A nanobody against a BlaI/MecI/CopY family regulator

The target, a BlaI/MecI/CopY family transcriptional regulator from a Lachnospiraceae bacterium: MKGWCGMHLTEAEMSLMELIWKYGDMPAKELVRLADEKLDWRRTTMYTILKKLIEKDMVKNENANISCLMSRAEYESSQKKKAIRKYFGGSLPEFVNTFIREEKLSDEDIAELERVIAAYKDSNKS

The starting nanobody: QVQLQESGGGSVQAGGSLRLSCVASGSIFGILAMDWYRQAPGKQRELVAGIDDDGDTEYGDFVKGRFTISRDNAKNTVYLQMDSLKPEDTAVYYCAALKDDDKNGFITYWGHGTQVTVSS

Computed backbone of the complex, before any changes:
Amino acid sequence: MKGWCGMHLTEAEMSLMELIWKYGDMPAKELVRLADEKLDWRRTTMYTILKKLIEKDMVKNENANISCLMSRAEYESSQKKKAIRKYFGGSLPEFVNTFIREEKLSDEDIAELERVIAAYKDSNKS
Amino acid sequence: QVQLQESGGGSVQAGGSLRLSCVASGSIFGILAMDWYRQAPGKQRELVAGIDDDGDTEYGDFVKGRFTISRDNAKNTVYLQMDSLKPEDTAVYYCAALKDDDKNGFITYWGHGTQVTVSS
Repeated sequence: MKGWCGMHLTEAEMSLMELIWKYGDMPAKELVRLADEKLDWRRTTMYTILKKLIEKDMVKNENANISCLMSRAEYESSQKKKAIRKYFGGSLPEFVNTFIREEKLSDEDIAELERVIAAYKDSNKS
Repeated sequence: QVQLQESGGGSVQAGGSLRLSCVASGSIFGILAMDWYRQAPGKQRELVAGIDDDGDTEYGDFVKGRFTISRDNAKNTVYLQMDSLKPEDTAVYYCAALKDDDKNGFITYWGHGTQVTVSS
């Protein structure tokens, strides 16, 4: 599969995705009602944006029932990987190194990073 | 495929009325809504009115009660009654149908448009 088309969502697309992530799978007519209530969108606006989300493989339509293809966690993970790949050649250590050199981390920040790394190493022990 | 045929356009003096019709034919099962849009030269196409398969309607802000959308399910036809017409209502009016094409998502079909001209 080509890279996830959801790597770039417009503000409108993100607003609609947030409703779908929050409220779960639903009939398209219920999504119209939610978008009207929460976003003040006309039906025509909702379907225009929904079609874009379908084209980007963020959601699917099956017999007018809308469901996610990409969870919020998966989407956020893909955005992190995209940033690392784009700016640092896919090297997480290089990203961290660059960030540290440009941002002044407190001793507290460093200690928290050490705890996070230690916890990760412990969770990977079988 | 859905084919849409508009009719009822024409010229009218300000304050007058017109009734537009749009007949849907072809693969019409799965149509969720039928809408009217308009486009004046040099302007973006904008929603005039819409009606869904439950009969719920919506209107563009500029309509302000002057237009009424309705439908006749037996004829697969939607109507736009346009009253109190103003010169700024001059545009090409397009019928659109939103269809649930399960494997291809939601598809909008467009008619060819009908000219409405309102003179001072």

The target site includes the helical residues Lys29, Arg43, Tyr47, Leu50, Lys51 and Ile54, the strand residues Asn61 and Ile66, and the loop residues Arg42, Asn63 and Ala64. Numbering runs sequentially along each chain, without an antibody scheme. All structures and binding changes here are predicted, not measured.

Problem: Does E58R/L98N/F106Y hurt the nanobody's binding?

Solution: Yes, predicted binding falls sharply. In the starting nanobody, CDR2's Glu58 forms a salt bridge with target Arg43, while CDR3's Leu98 and Phe106 lie against target Tyr47 and, for Phe106, its neighbours. The mutant cannot be placed reliably. Charge repulsion and added polarity are plausible causes, but their effects are not separated.

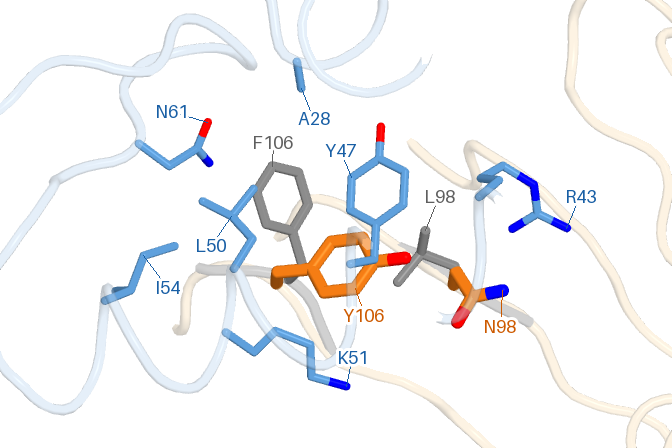
F106Y and L98N overlaid on the earlier pose near target Tyr47 and Leu50, with old side chains gray, new ones orange and target residues blue. Dashes in these pictures mark polar contacts in a single prediction; the discussion ignores those that don't recur across predictions.

Problem: Would I51V/D52L strengthen the nanobody's grip?

Solution: No, the modelled grip is much weaker. Both original CDR2 residues only graze target Arg43, and the mutant has no dependable pose. Losing an acid near that arginine may matter, though such light contacts explain little.

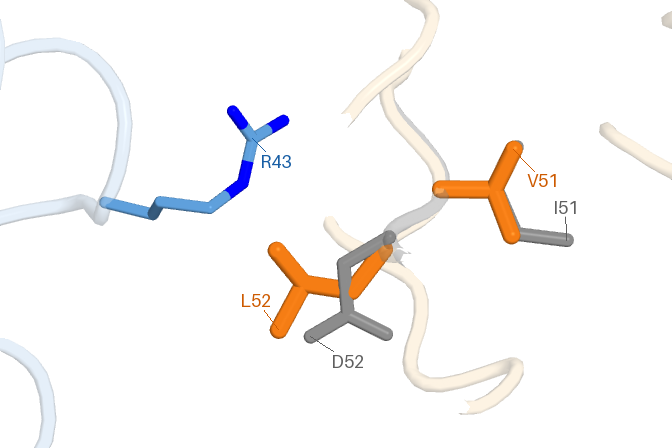
D52L and I51V overlaid on the earlier pose beside target Arg43.

Problem: Does F106Y alone affect binding?

Solution: It seems to: predicted binding weakens. The nanobody's Phe106 nestles among target Tyr47, Leu50, Lys51, Ile54, Asn61 and Ile66. With tyrosine the pose becomes uncertain, suggesting that this largely nonpolar pocket accommodates a hydroxyl poorly.

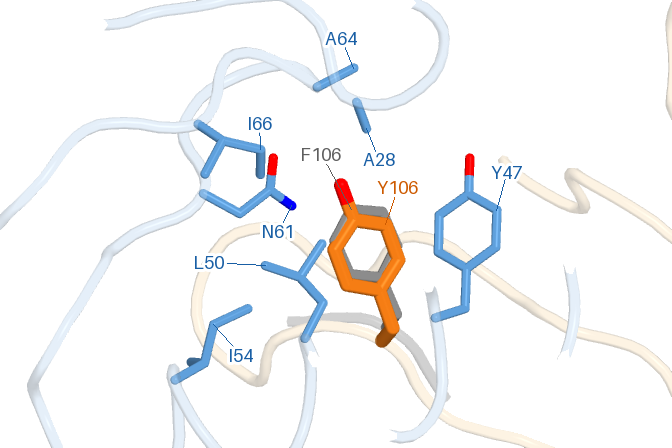
F106Y among target Tyr47, Leu50, Ile54 and Ile66.

Problem: Does G50F hurt binding?

Solution: Yes, severely in the prediction. Gly50 in CDR2 brushes target Arg43, and the mutant finds no convincing placement. A large ring probably lacks room where there was no side chain.

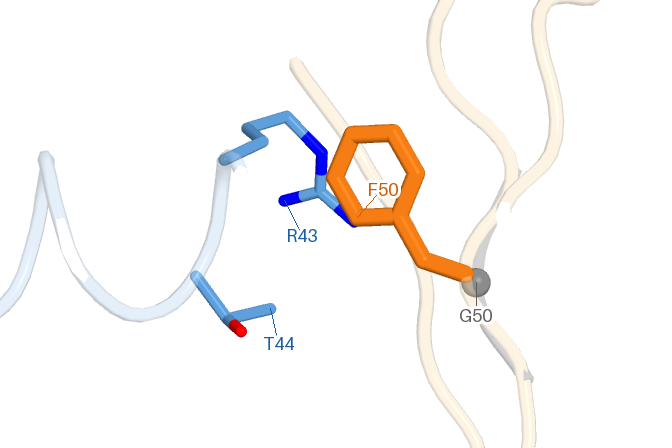
G50F overlaid on the earlier pose near target Arg43 and Thr44.

Problem: Would T108D strengthen the grip?

Solution: Yes, predicted binding strengthens greatly. Thr108 in CDR3 hydrogen-bonds to target Lys51, and aspartate turns this into a salt bridge, the likely source of the gain. Elsewhere, the nanobody's Asp102 backbone gains a hydrogen bond to target Asn61, while its Glu58 loses the salt bridge to target Arg43. This mutant replaces the start as the best design so far.

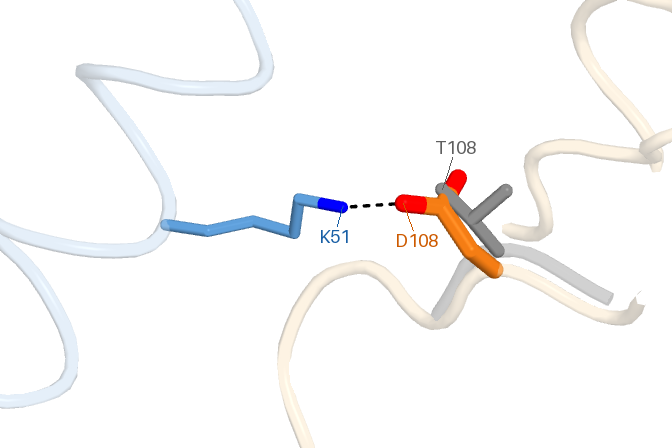
T108D beside target Lys51.

Problem: Does adding D102N affect binding?

Solution: It seems to: computed binding weakens greatly. At this CDR3 position, both aspartate and asparagine hydrogen-bond to the backbone of target Asn63 and, through their own backbone, to target Asn61. The lost negative charge may matter, but the contacts do not explain the drop.

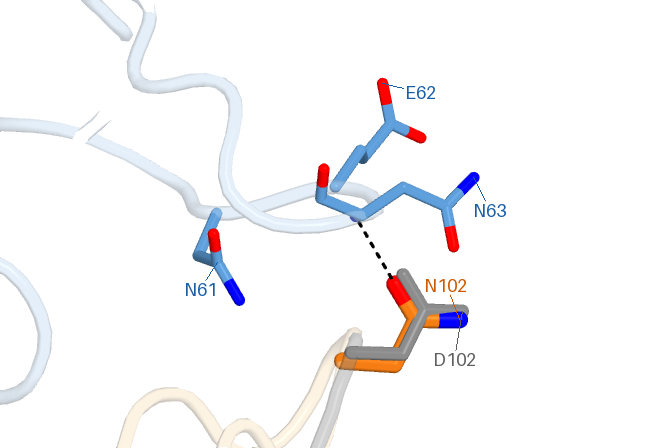
D102N beside target Asn61, Glu62 and Asn63.

Problem: Does E58D hurt binding?

Solution: No, predicted binding is essentially unchanged. The nanobody's Glu58 rests against target Arg42 and hydrogen-bonds to target Thr44 and the Arg43 backbone. The shorter aspartate trades these for a salt bridge with Arg42, apparently an even exchange. The mutant is not kept.

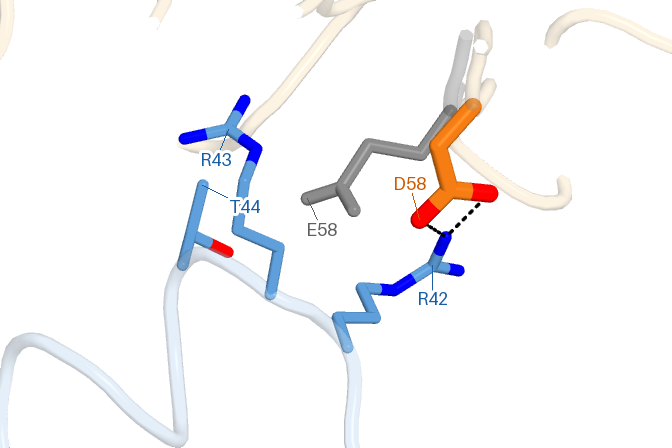
E58D beside target Arg42, Arg43 and Thr44.

Problem: Would E58D/K103E/G105N strengthen the grip?

Solution: Yes, modelled binding strengthens. The nanobody's Asp58 gives up glutamate's hydrogen bonds for a salt bridge with target Arg42, still lying against it. In CDR3, Glu103 loses lysine's faint contact with target Asn61, and Asn105 skims Asn61 where glycine also skimmed target Ile54.

The loop's contacts shift too. The nanobody's Asn104 now meets target Asn61 and Glu62, while its Asp102 loses both hydrogen bonds and its Asp100 stops leaning on target Ala64. Since E58D alone is neutral, the gain presumably involves the CDR3 substitutions. All three carry forward.

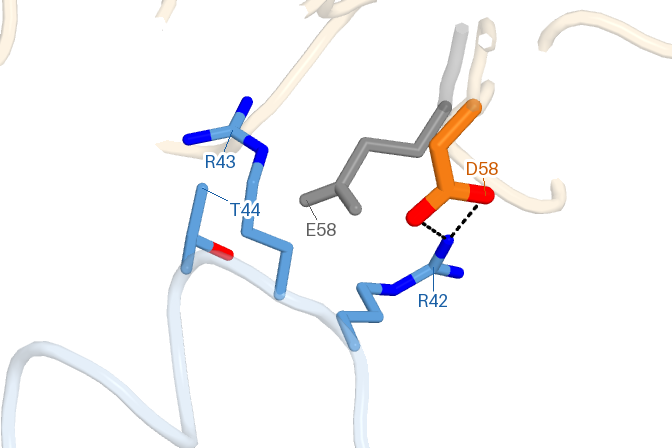
E58D with target Arg42, Arg43 and Thr44.

Problem: Does D35Q/L98W affect binding?

Solution: It seems to: predicted binding is far weaker. Asp35 in CDR1 forms a salt bridge with target Arg43, and Leu98 in CDR3 sits against target Tyr47. The mutant has no trustworthy pose. Glutamine removes the charge and tryptophan may crowd the tyrosine, so either could be responsible.

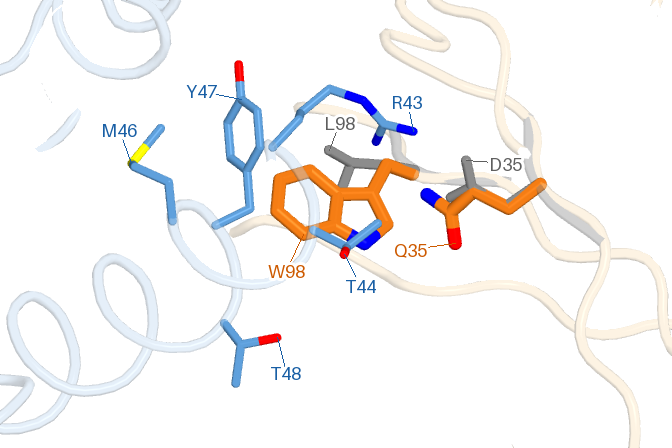
L98W and D35Q overlaid on the earlier pose near target Arg43 and Tyr47.

Problem: Does L32I/F106I/D108L hurt binding?

Solution: Yes, the computed loss is large. Beforehand, CDR1's Leu32 touches target Tyr47, and in CDR3 Phe106 fills the pocket while Asp108 pairs with target Lys51. The mutant's placement is uncertain. Removing both a ring and a salt bridge is plausibly costly, though no single substitution can be blamed.

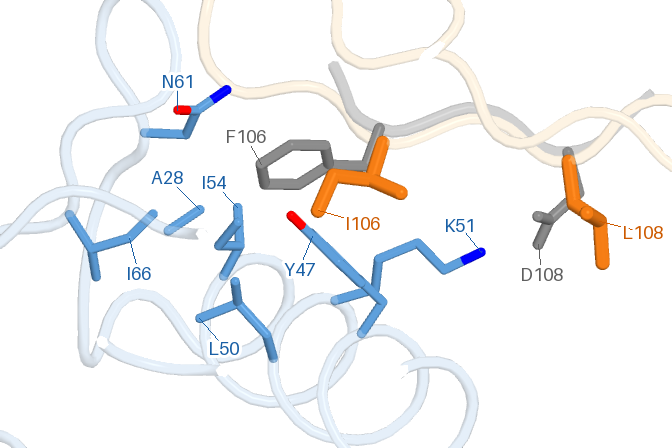
F106I and D108L overlaid on the earlier pose near target Tyr47, Lys51 and Ile54.

Problem: Would D100S/N104K strengthen the grip?

Solution: Yes, binding is expected to strengthen. In CDR3, Ser100 keeps aspartate's hydrogen bonds to target Asn61 and the Ala64 backbone, so these appear not to need a charge. Lys104 gives up asparagine's hold on target Asn61, Glu62 and Asn63, only grazing Ile54 and Asn61.

Meanwhile the nanobody's Asn105 settles against target Lys51 and Ile54 and hydrogen-bonds to the Lys51 backbone, which may outweigh the loss. Both substitutions join the best design so far.

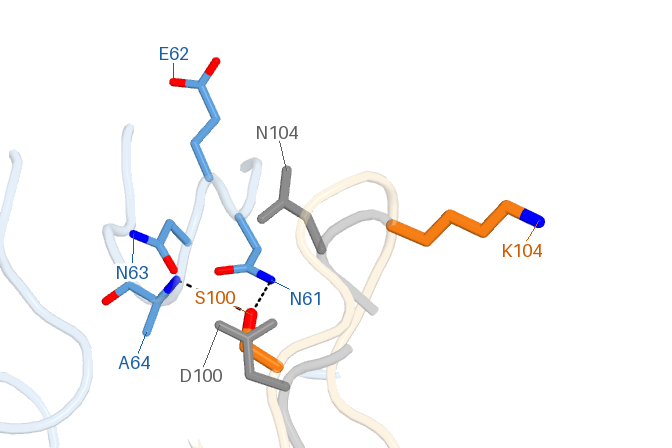
D100S and N104K near target Asn61, Glu62, Asn63 and Ala64.

Problem: Does Y59R/D101E/F106L affect binding?

Solution: It seems to: modelled binding drops steeply. The nanobody's position 59 keeps its backbone hydrogen bond to target Arg42, and its position 101 still just reaches target Asn61. Leu106 stays in the pocket but loses phenylalanine's contacts with target Ala28, Ala64 and Ile66, and neighbouring Asn105 lets go of target Lys51 and Ile54. An underfilled pocket is a reasonable inference, though F106L is not tested alone.

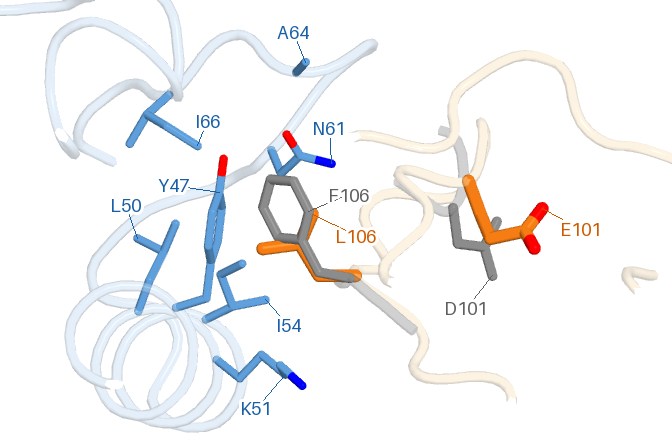
F106L and D101E near target Tyr47, Asn61, Ala64 and Ile66.

Problem: Does L32W/Y59N hurt binding?

Solution: Yes, predicted binding suffers badly. The nanobody's Leu32 by now only brushes target Tyr47, whereas Trp32 presses on target Lys29 and Ala64. Its Asn59 keeps the backbone bond to target Arg42, but its Ser100 loses the hydrogen bonds to target Asn61 and Ala64. The bulky tryptophan may be displacing that part of CDR3.

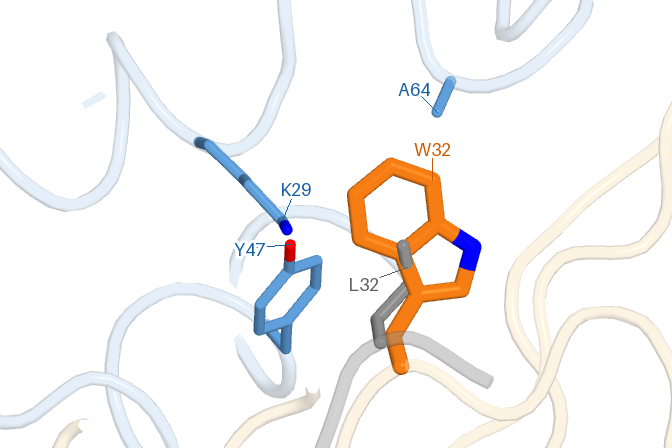
L32W near target Lys29, Tyr47 and Ala64.

Problem: Would F29S strengthen the grip?

Solution: No, computed binding stays roughly where it was. Neither phenylalanine nor serine at this CDR1 position makes lasting contact with the target, which probably explains the indifference. The substitution is not kept.

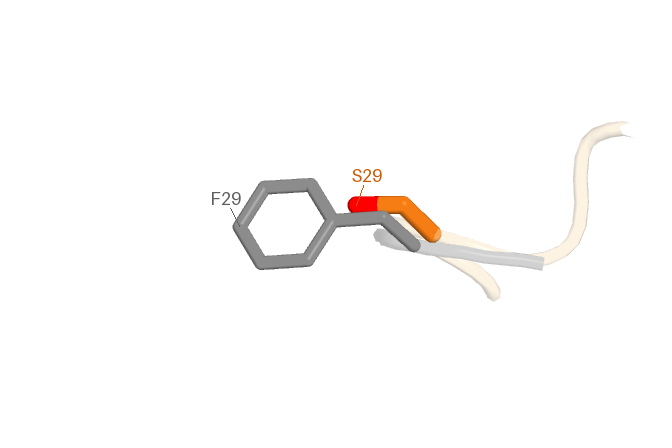
F29S, with no target residue close enough to draw.

Problem: Does I28T/M34V affect binding?

Solution: It doesn't appear to in the prediction. Both CDR1 positions lack persistent target contacts before and after, so the smaller side chains seem to give up nothing at the interface. The best design so far stands.

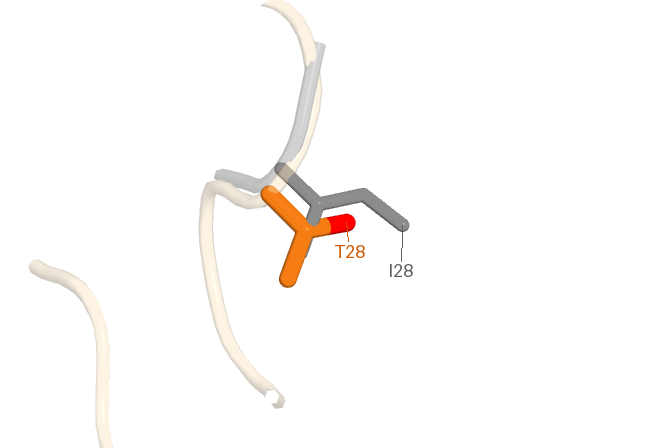
I28T, with no target residue near enough to show.

Problem: Does D58E/D102N/N105G hurt binding?

Solution: Yes, predicted binding is far weaker, and the pose shifts. The nanobody's Glu58 swaps the salt bridge to target Arg42 for its earlier packing and hydrogen bonds. Its Asn102 hydrogen-bonds to target Asn63, which aspartate only grazed. Its Gly105 makes a backbone bond to target Asn61 in place of asparagine's hold on target Lys51 and Ile54, and its Phe106 loses target Ala64. D102N is harmful alone in an earlier design and may contribute here, as may glycine's flexibility.

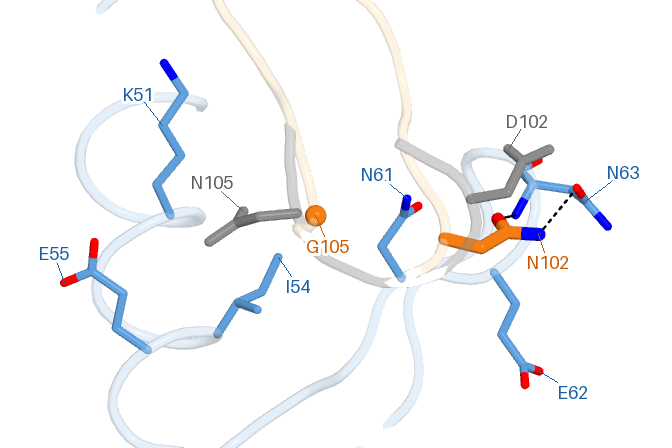
N105G and D102N near target Lys51, Ile54, Asn61 and Asn63.

The best design overall carries E58D/D100S/K103E/N104K/G105N/T108D. It is predicted to bind far better than the start, with a confidently modelled interface.

Its sequence: QVQLQESGGGSVQAGGSLRLSCVASGSIFGILAMDWYRQAPGKQRELVAGIDDDGDTDYGDFVKGRFTISRDNAKNTVYLQMDSLKPEDTAVYYCAALKSDDEKNFIDYWGHGTQVTVSS

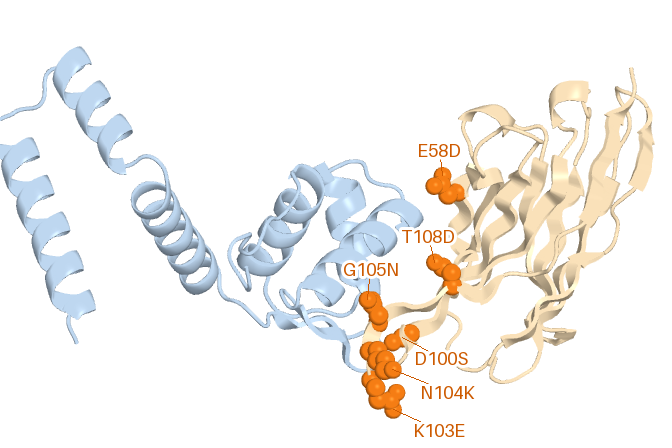
The final complex, with the target pale blue, the nanobody pale orange and side chains that differ from the start as orange spheres.

The predictions favor a binder that meets this target's positive charges with acids: Asp35 for target Arg43, Asp53 and Asp54 for target Lys29, Asp58 and Asp61 for target Arg42, and Asp108 for target Lys51. That last pairing comes from the only substitution that improves predicted binding by itself.

They also favor phenylalanine at binder position 106, in the pocket around target Tyr47, Leu50, Ile54 and Ile66. The binder's Ala33, Leu47 and Leu98 add nonpolar contact with target Arg43, Thr44 and Tyr47, respectively. Its small polar Ser100 and Asn105 supply hydrogen bonds beside the pocket, though each arrives with other substitutions.

On the binder, the predictions argue against tyrosine at 106, a large ring at 50 and asparagine in place of Asp102. Less certainly, because these come in combinations, they disfavor aliphatic residues at 106, tryptophan at 32 or 98, glycine restored at 105, and removing interface acids. Binder positions 28, 29 and 34 tolerate the substitutions tried but offer no predicted gain.